# Fitting a nanobody to a JAB domain protein

The site on this JAB domain-containing protein from Synechococcales poses a mixed chemical problem. Leucines and a tryptophan offer greasy surface, but they lie among charged side chains, glutamines and backbone groups that need polar partners. A binder must cover the former without stranding the latter.

Target sequence: MIAPSKLLLRCGCLTILERTLLASWPEEGCALLIGSQGEGSSLRLDHVWPGCNRWGRQPDLQPWGAGETPGRDCNFLLDPREQLAAQRWSRQHQQWIIGVAHSHPHSPPVPSAADRCRGVPHQLMLILSAQQGLRAWWLEEDRQVRPVPIDVD

Starting nanobody: QVQLVESGGGLVQAGGSLRLSCAASGRTSSIKAVGWFRQAQGKEREFVATIILIVGVTYYTNSVKGRFTISRDDATNTVYLQMNSLKPEDTAIYYCAAIGIRSVGPAERPEYYDYWGQGTQVTVSS

The predicted pose of the binder on its target:
Amino acid sequence: MIAPSKLLLRCGCLTILERTLLASWPEEGCALLIGSQGEGSSLRLDHVWPGCNRWGRQPDLQPWGAGETPGRDCNFLLDPREQLAAQRWSRQHQQWIIGVAHSHPHSPPVPSAADRCRGVPHQLMLILSAQQGLRAWWLEEDRQVRPVPIDVD
Amino acid sequence: QVQLVESGGGLVQAGGSLRLSCAASGRTSSIKAVGWFRQAQGKEREFVATIILIVGVTYYTNSVKGRFTISRDDATNTVYLQMNSLKPEDTAIYYCAAIGIRSVGPAERPEYYDYWGQGTQVTVSS
Repeated sequence: MIAPSKLLLRCGCLTILERTLLASWPEEGCALLIGSQGEGSSLRLDHVWPGCNRWGRQPDLQPWGAGETPGRDCNFLLDPREQLAAQRWSRQHQQWIIGVAHSHPHSPPVPSAADRCRGVPHQLMLILSAQQGLRAWWLEEDRQVRPVPIDVD
Repeated sequence: QVQLVESGGGLVQAGGSLRLSCAASGRTSSIKAVGWFRQAQGKEREFVATIILIVGVTYYTNSVKGRFTISRDDATNTVYLQMNSLKPEDTAIYYCAAIGIRSVGPAERPEYYDYWGQGTQVTVSS
């Protein structure tokens, strides 16, 4: 399982992604990324599956210790029901979940320790900062991250 | 396909104020951020301020925080830079610029701006 050489995005898909991730501004937005194999070792983003930031409304789903309750602008939580629906939908379209995207309202588009800890190895992490743009990262088995170039066609 | 036209530059005494305007025309739905850059004689073009259109959030370079305010009027497709407490070191050509919907790079870097105005001179005398 090798980091992709690049991520291919259509301009329309990029627009949908940005609107999805910024819809809950200043709270973190999130989405599942559904894609396919591109040329060579590239991946292609085909569909943006909107996620829900449910942190704080369902305490059982809090991502960290009970003594700290960060604002919704600092974390995200994907609804497990949405993840299952996205997996089913992607199989029906001969695609798969290639990663997860979320926004950083107050920080650079670089994975935090929490992002790396909660991420799925061998998937993309796309992180959007309103000021600093969109970055793509690949999470390795040892939870180190590798930048992935984004190519918008 | 997007045109930007600056206005409002001129000569002003130190401590004074100016408001720059950037009128956008053409396919303005194809831009997602508008910013101001400036270039003093003999220096590189530097970031001044930007507004991210979808969320209305603004960013400023440190030397202008508290003195300059970027704002927008969606009805007229115009972005403003209100410059207060002007200093001689603010003297420069001020450029309006816009990031297109295809760009993924940082709003503080000029290479990610697809559309540029002609510039307007601001001169601050002591």

All structures and binding effects described here were computed, not measured. Residues are numbered sequentially along each chain, not by an antibody scheme. Each design was compared with the template, meaning the best design up to that point.

## 1. A107V

Binder Ala107, in CDR3, made a backbone-to-backbone hydrogen bond with target Gln131. The A107V change seemed to do nothing to predicted binding. Valine kept the bond, and both it and binder Glu108 gained side-chain contact with Gln131, apparently too little to matter. The template stayed.

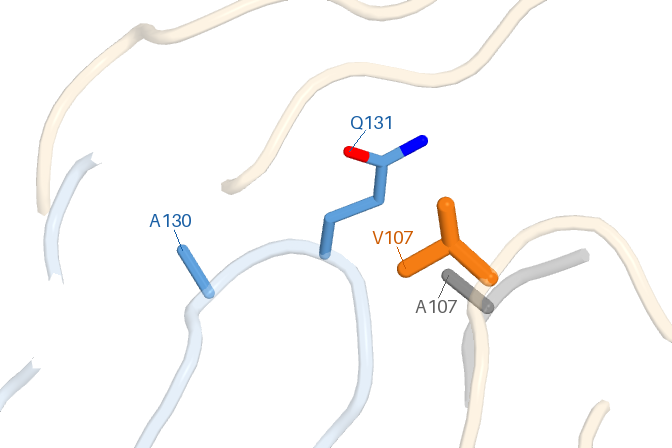
A107V near target Ala130 and Gln131, with the old side chain gray, the new one orange and target residues blue. Each close-up shows one of several predicted models, with close polar atoms joined by dashes; some don't hold up in repeat predictions, and the text doesn't count them.

## 2. I52L and V104Y

Binder Ile52, in CDR2, touched target Ala130; Val104, in CDR3, lay against target Leu14 and Leu134, hydrogen-bonding to the latter's backbone. Together, I52L and V104Y were predicted to bind far more weakly and were dropped. No reliable pose emerged. Tyrosine may have been too large, but neither change was tested alone.

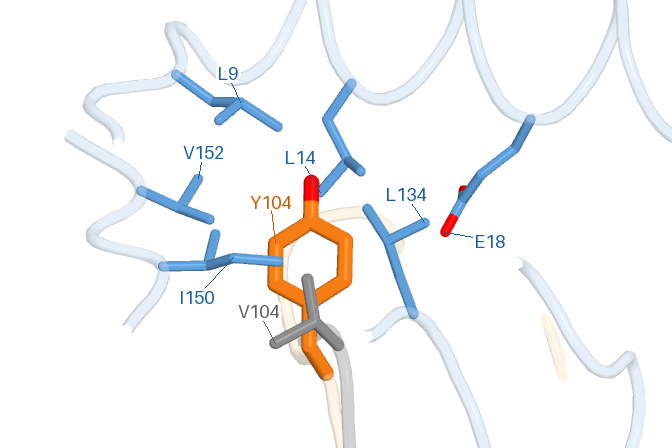
V104Y laid onto the earlier pose, near target Leu14, Leu134, Ile150 and Val152.

## 3. I52W

Binder Ile52 rested on target Ala130. When I52W was applied, predicted binding went down, so isoleucine stayed. Tryptophan reached target Glu18 and Leu22 and hydrogen-bonded to Ala130's backbone, but binder Val55 lost target Trp25, and binder Val104 lost its packing against Leu134. The large ring probably unseated its neighbors.

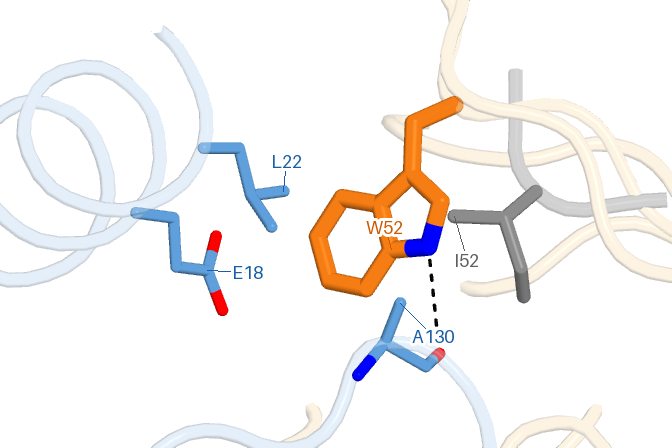
I52W beside target Glu18, Leu22 and Ala130.

## 4. V57I

Binder Val57, in CDR2, leaned on target Trp25. With V57I in place, predicted binding stayed level, and the template stood. Isoleucine kept that contact while binder Val55 lost it, perhaps offsetting small gains elsewhere.

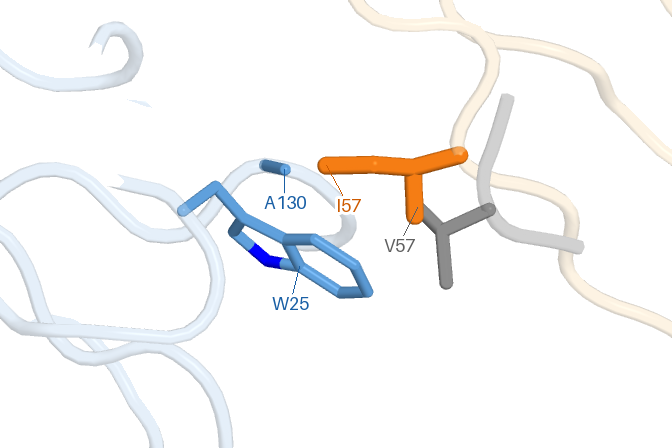
V57I beside target Trp25 and Ala130.

## 5. K32R and Y59W

Binder Lys32, in CDR1, formed a salt bridge with target Glu18, while Tyr59, in CDR2, touched target Gln131. Relative to the template, K32R with Y59W greatly weakened the predicted association, and both were discarded. The binder could not be placed with confidence. Arginine kept the charge, but both replacements were bulkier, and either might have been responsible.

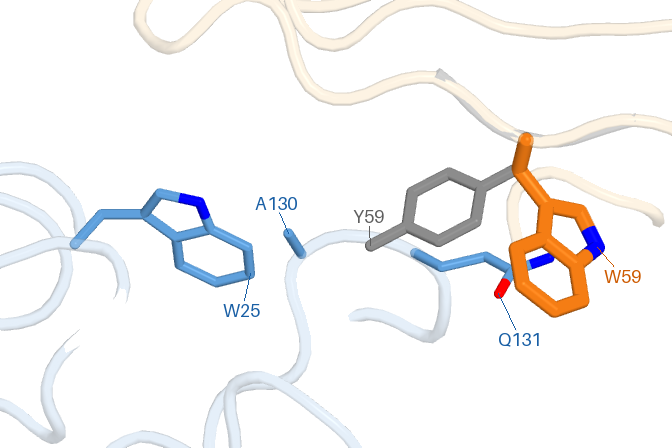
Y59W laid onto the earlier pose, near target Trp25, Ala130 and Gln131.

## 6. L53F

Binder Leu53, in CDR2, had no consistent contact with the target. The L53F change seemed to help predicted binding, and this design became the template. Phenylalanine made no consistent contact either, although binder Arg102 gained one with target Val152. The contacts hardly explained the gain; the ring may have steadied the binder's loops.

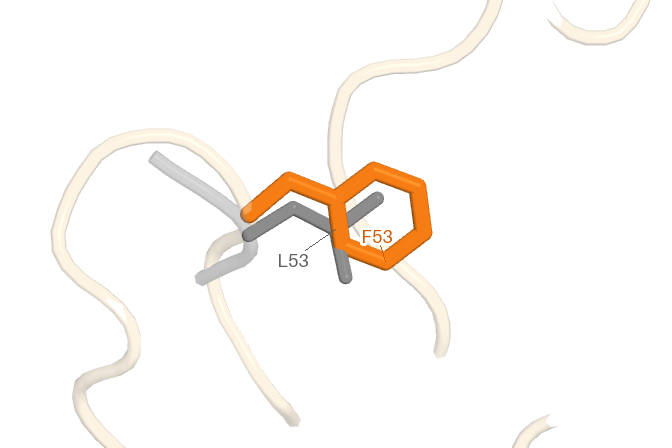
L53F, with no target residue close enough to draw.

## 7. I52W

In the new template, binder Ile52 still met target Ala130. Here I52W was predicted to bind far more weakly and was rejected. Tryptophan again hydrogen-bonded to Ala130's backbone, but no longer reached target Glu18 or Leu22. Two losses suggested that the bond could not pay for the bulk.

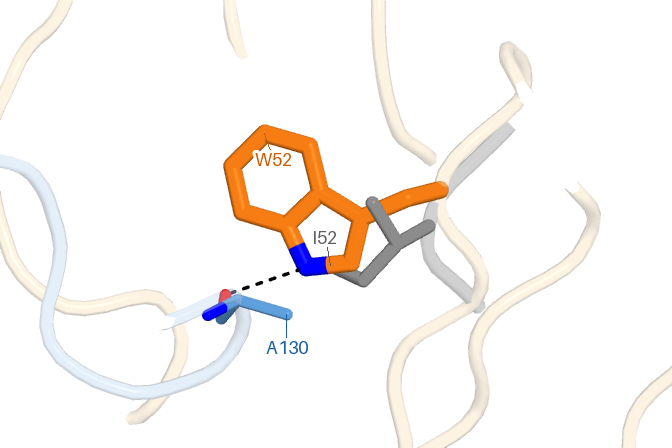
I52W beside target Ala130.

## 8. S103G

Binder Ser103, in CDR3, only grazed target Leu14 and Glu18. When S103G was applied, predicted binding went down, so serine stayed. Glycine grazed the same residues, but neighboring Val104 lost its packing against target Leu134. Glycine's backbone freedom may have loosened the loop.

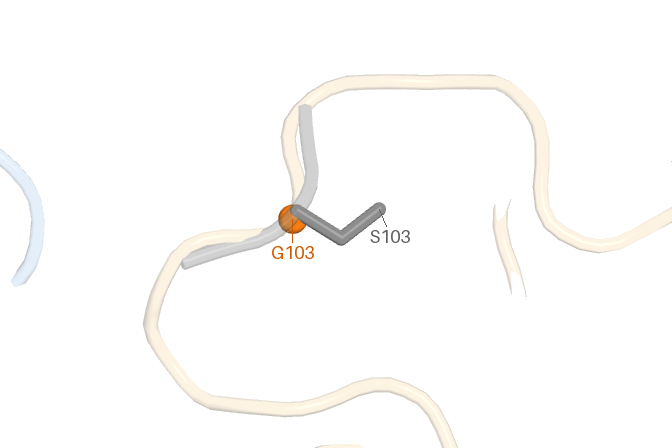
S103G, with no target residue near enough to show.

## 9. R102K

Binder Arg102, in CDR3, lay against target Cys11, Val152 and Asp153, hydrogen-bonding to the backbone of the last two. With R102K in place, predicted binding held level, and arginine was retained. Lysine touched Cys11 and Val152 without those bonds, suggesting that a long, positive side chain sufficed.

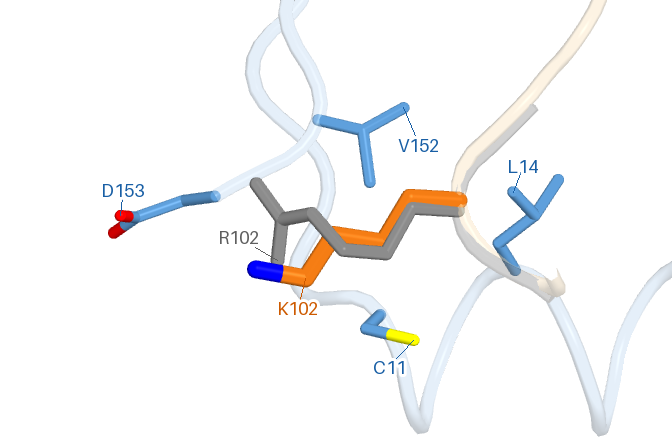
R102K among target Cys11, Leu14, Val152 and Asp153.

## 10. V104I

Binder Val104 contacted target Leu14 and Leu134. Relative to the template, V104I strengthened the predicted association and was carried forward. Isoleucine kept both contacts and the backbone bond to Leu134, while also reaching target Ile150 and Val152. One extra carbon probably filled this hydrophobic pocket better, with valine's branching preserved.

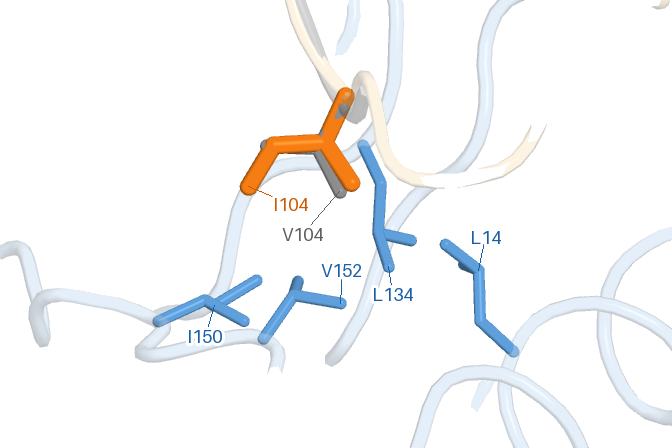
V104I among target Leu14, Leu134, Ile150 and Val152.

## 11. V57I

Binder Val57 still touched only target Trp25. The V57I change seemed to leave predicted binding unaffected and was not adopted. Isoleucine now also reached target Leu22 and Ala130, but binder Val55 lost Leu22, so packing may simply have been redistributed.

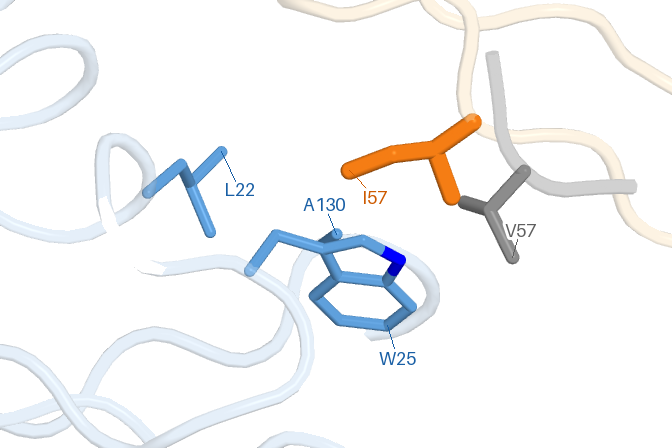
V57I among target Leu22, Trp25 and Ala130.

## 12. V55F and P106H

Binder Val55, in CDR2, sat against target Leu22 and Trp25; Pro106, in CDR3, touched target Gln132. With V55F and P106H, the binder was predicted to bind far more weakly, and both were dropped. It found no dependable pose. Either aromatic ring could have crowded the interface.

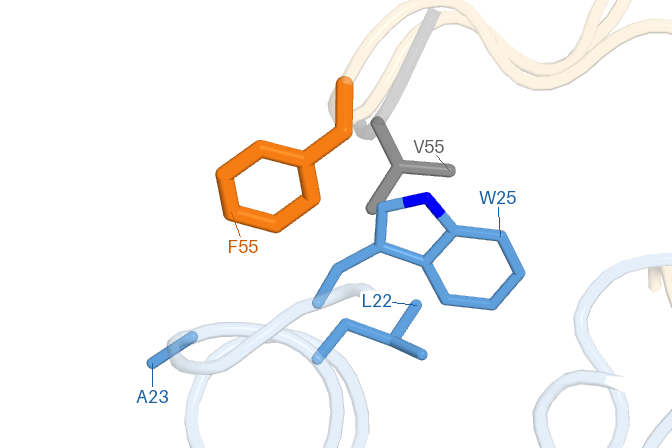
V55F laid onto the earlier pose, near target Leu22, Ala23 and Trp25.

## 13. R102N

Binder Arg102 spanned target Cys11, Val152 and Asp153. When R102N was applied, predicted binding went down sharply, so arginine stayed. The binder adopted a different pose, with asparagine meeting target Arg135, Pro149 and Ile150. Since lysine had been tolerated, the likely loss was length, positive charge or both.

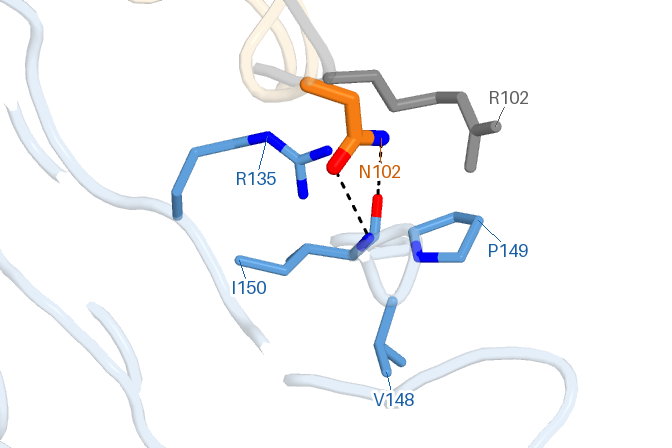
R102N with the old binder laid onto the new pose, near target Arg135, Pro149 and Ile150.

## 14. P106N

Binder Pro106 rested on target Gln132. With P106N in place, predicted binding stayed level, and the template was unchanged. Asparagine kept the contact, and binder Glu108 gained a hydrogen bond to target Gln131. Proline's rigid ring was apparently dispensable.

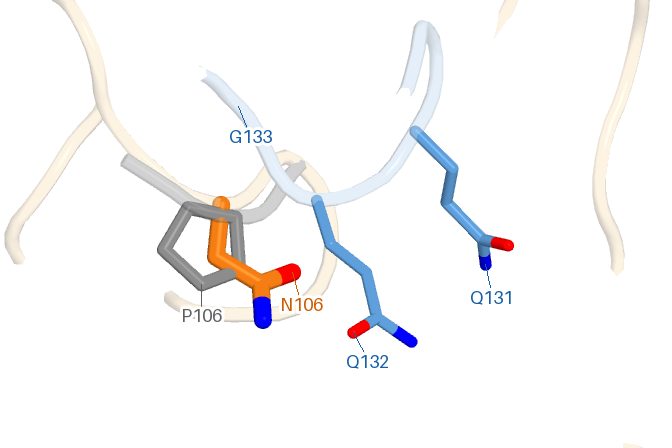
P106N beside target Gln131, Gln132 and Gly133.

## 15. V57I and A107V

Binder Val57 touched target Trp25, and Ala107 bonded to target Gln131's backbone. Relative to the template, V57I with A107V strengthened the predicted association, and both were kept. Isoleucine covered target Leu22, Trp25 and Ala130, valine added packing on Gln131, and binder Tyr59 gained Ala130. Each change had been neutral alone, so small gains may have added up. However, A107V had been tested singly only on the starting design, leaving the credit uncertain.

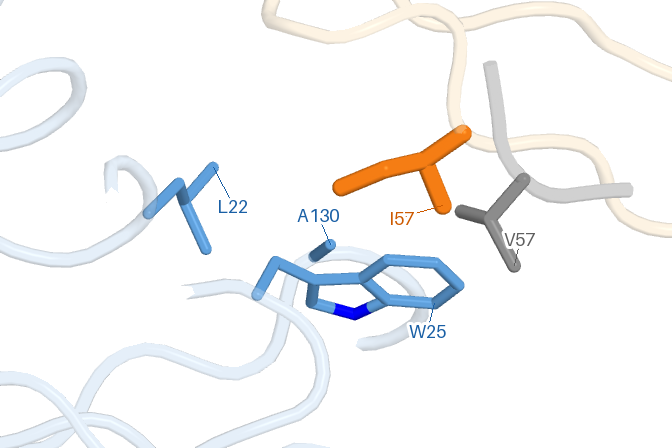
V57I within the paired change, among target Leu22, Trp25 and Ala130.

## 16. E108S

Binder Glu108, in CDR3, touched and hydrogen-bonded to target Gln131. The E108S change seemed to make no difference to predicted binding and was not kept. Serine had no lasting target contact, suggesting that the bond was worth little, perhaps because water could replace it.

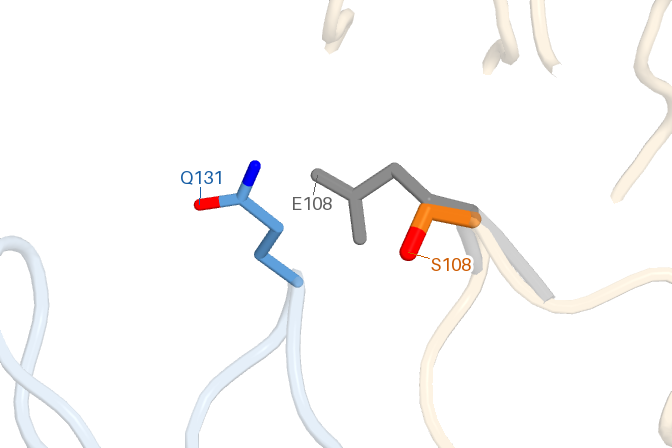
E108S near target Gln131.

## 17. E108T

Binder Glu108 again began with its bond to target Gln131. The E108T binder was predicted to bind as strongly as the template, which stayed. Threonine only brushed Gln131, further evidence that this position contributed little.

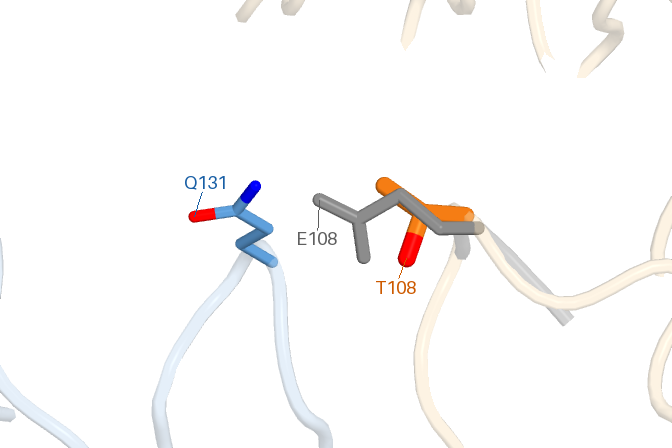
E108T near target Gln131.

## The best design

Design 15 was the best overall, carrying L53F, V57I, V104I and A107V. It had a confidently modelled interface and was predicted to bind far better than the starting nanobody.

Final sequence: QVQLVESGGGLVQAGGSLRLSCAASGRTSSIKAVGWFRQAQGKEREFVATIIFIVGITYYTNSVKGRFTISRDDATNTVYLQMNSLKPEDTAIYYCAAIGIRSIGPVERPEYYDYWGQGTQVTVSS

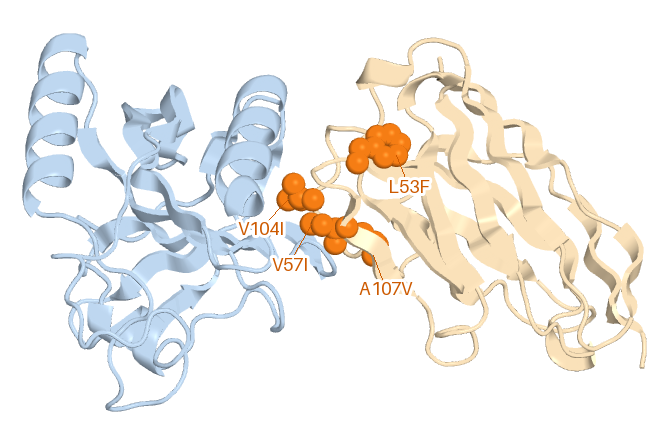
The final complex, with the target pale blue, the binder pale orange and the changed side chains as orange spheres.

## What this target wants

The predictions favored modest, branched hydrophobic side chains. Binder Ile104 filled the pocket formed by target Leu14, Leu134, Ile150 and Val152. Binder Ile52, Ile54, Val55 and Ile57 covered the patch around target Leu22, Trp25 and Ala130, with Ile57 helping only when paired with Val107. Phenylalanine was preferred at binder position 53, despite lacking direct contact.

Among polar features, the models favored a long, positive residue at binder position 102, near target Val152 and Asp153. They also retained backbone bonds from binder positions 104 and 107 to target Leu134 and Gln131, and the salt bridge from binder Lys32 to target Glu18, though their separate worth was untested. Positions 106 and 108 tolerated small polar replacements.

The predictions argued against tryptophan at binder position 52, asparagine at 102 and glycine at 103. New aromatic rings at 55, 59, 104 and 106 also warrant caution, although each was tried only alongside another change.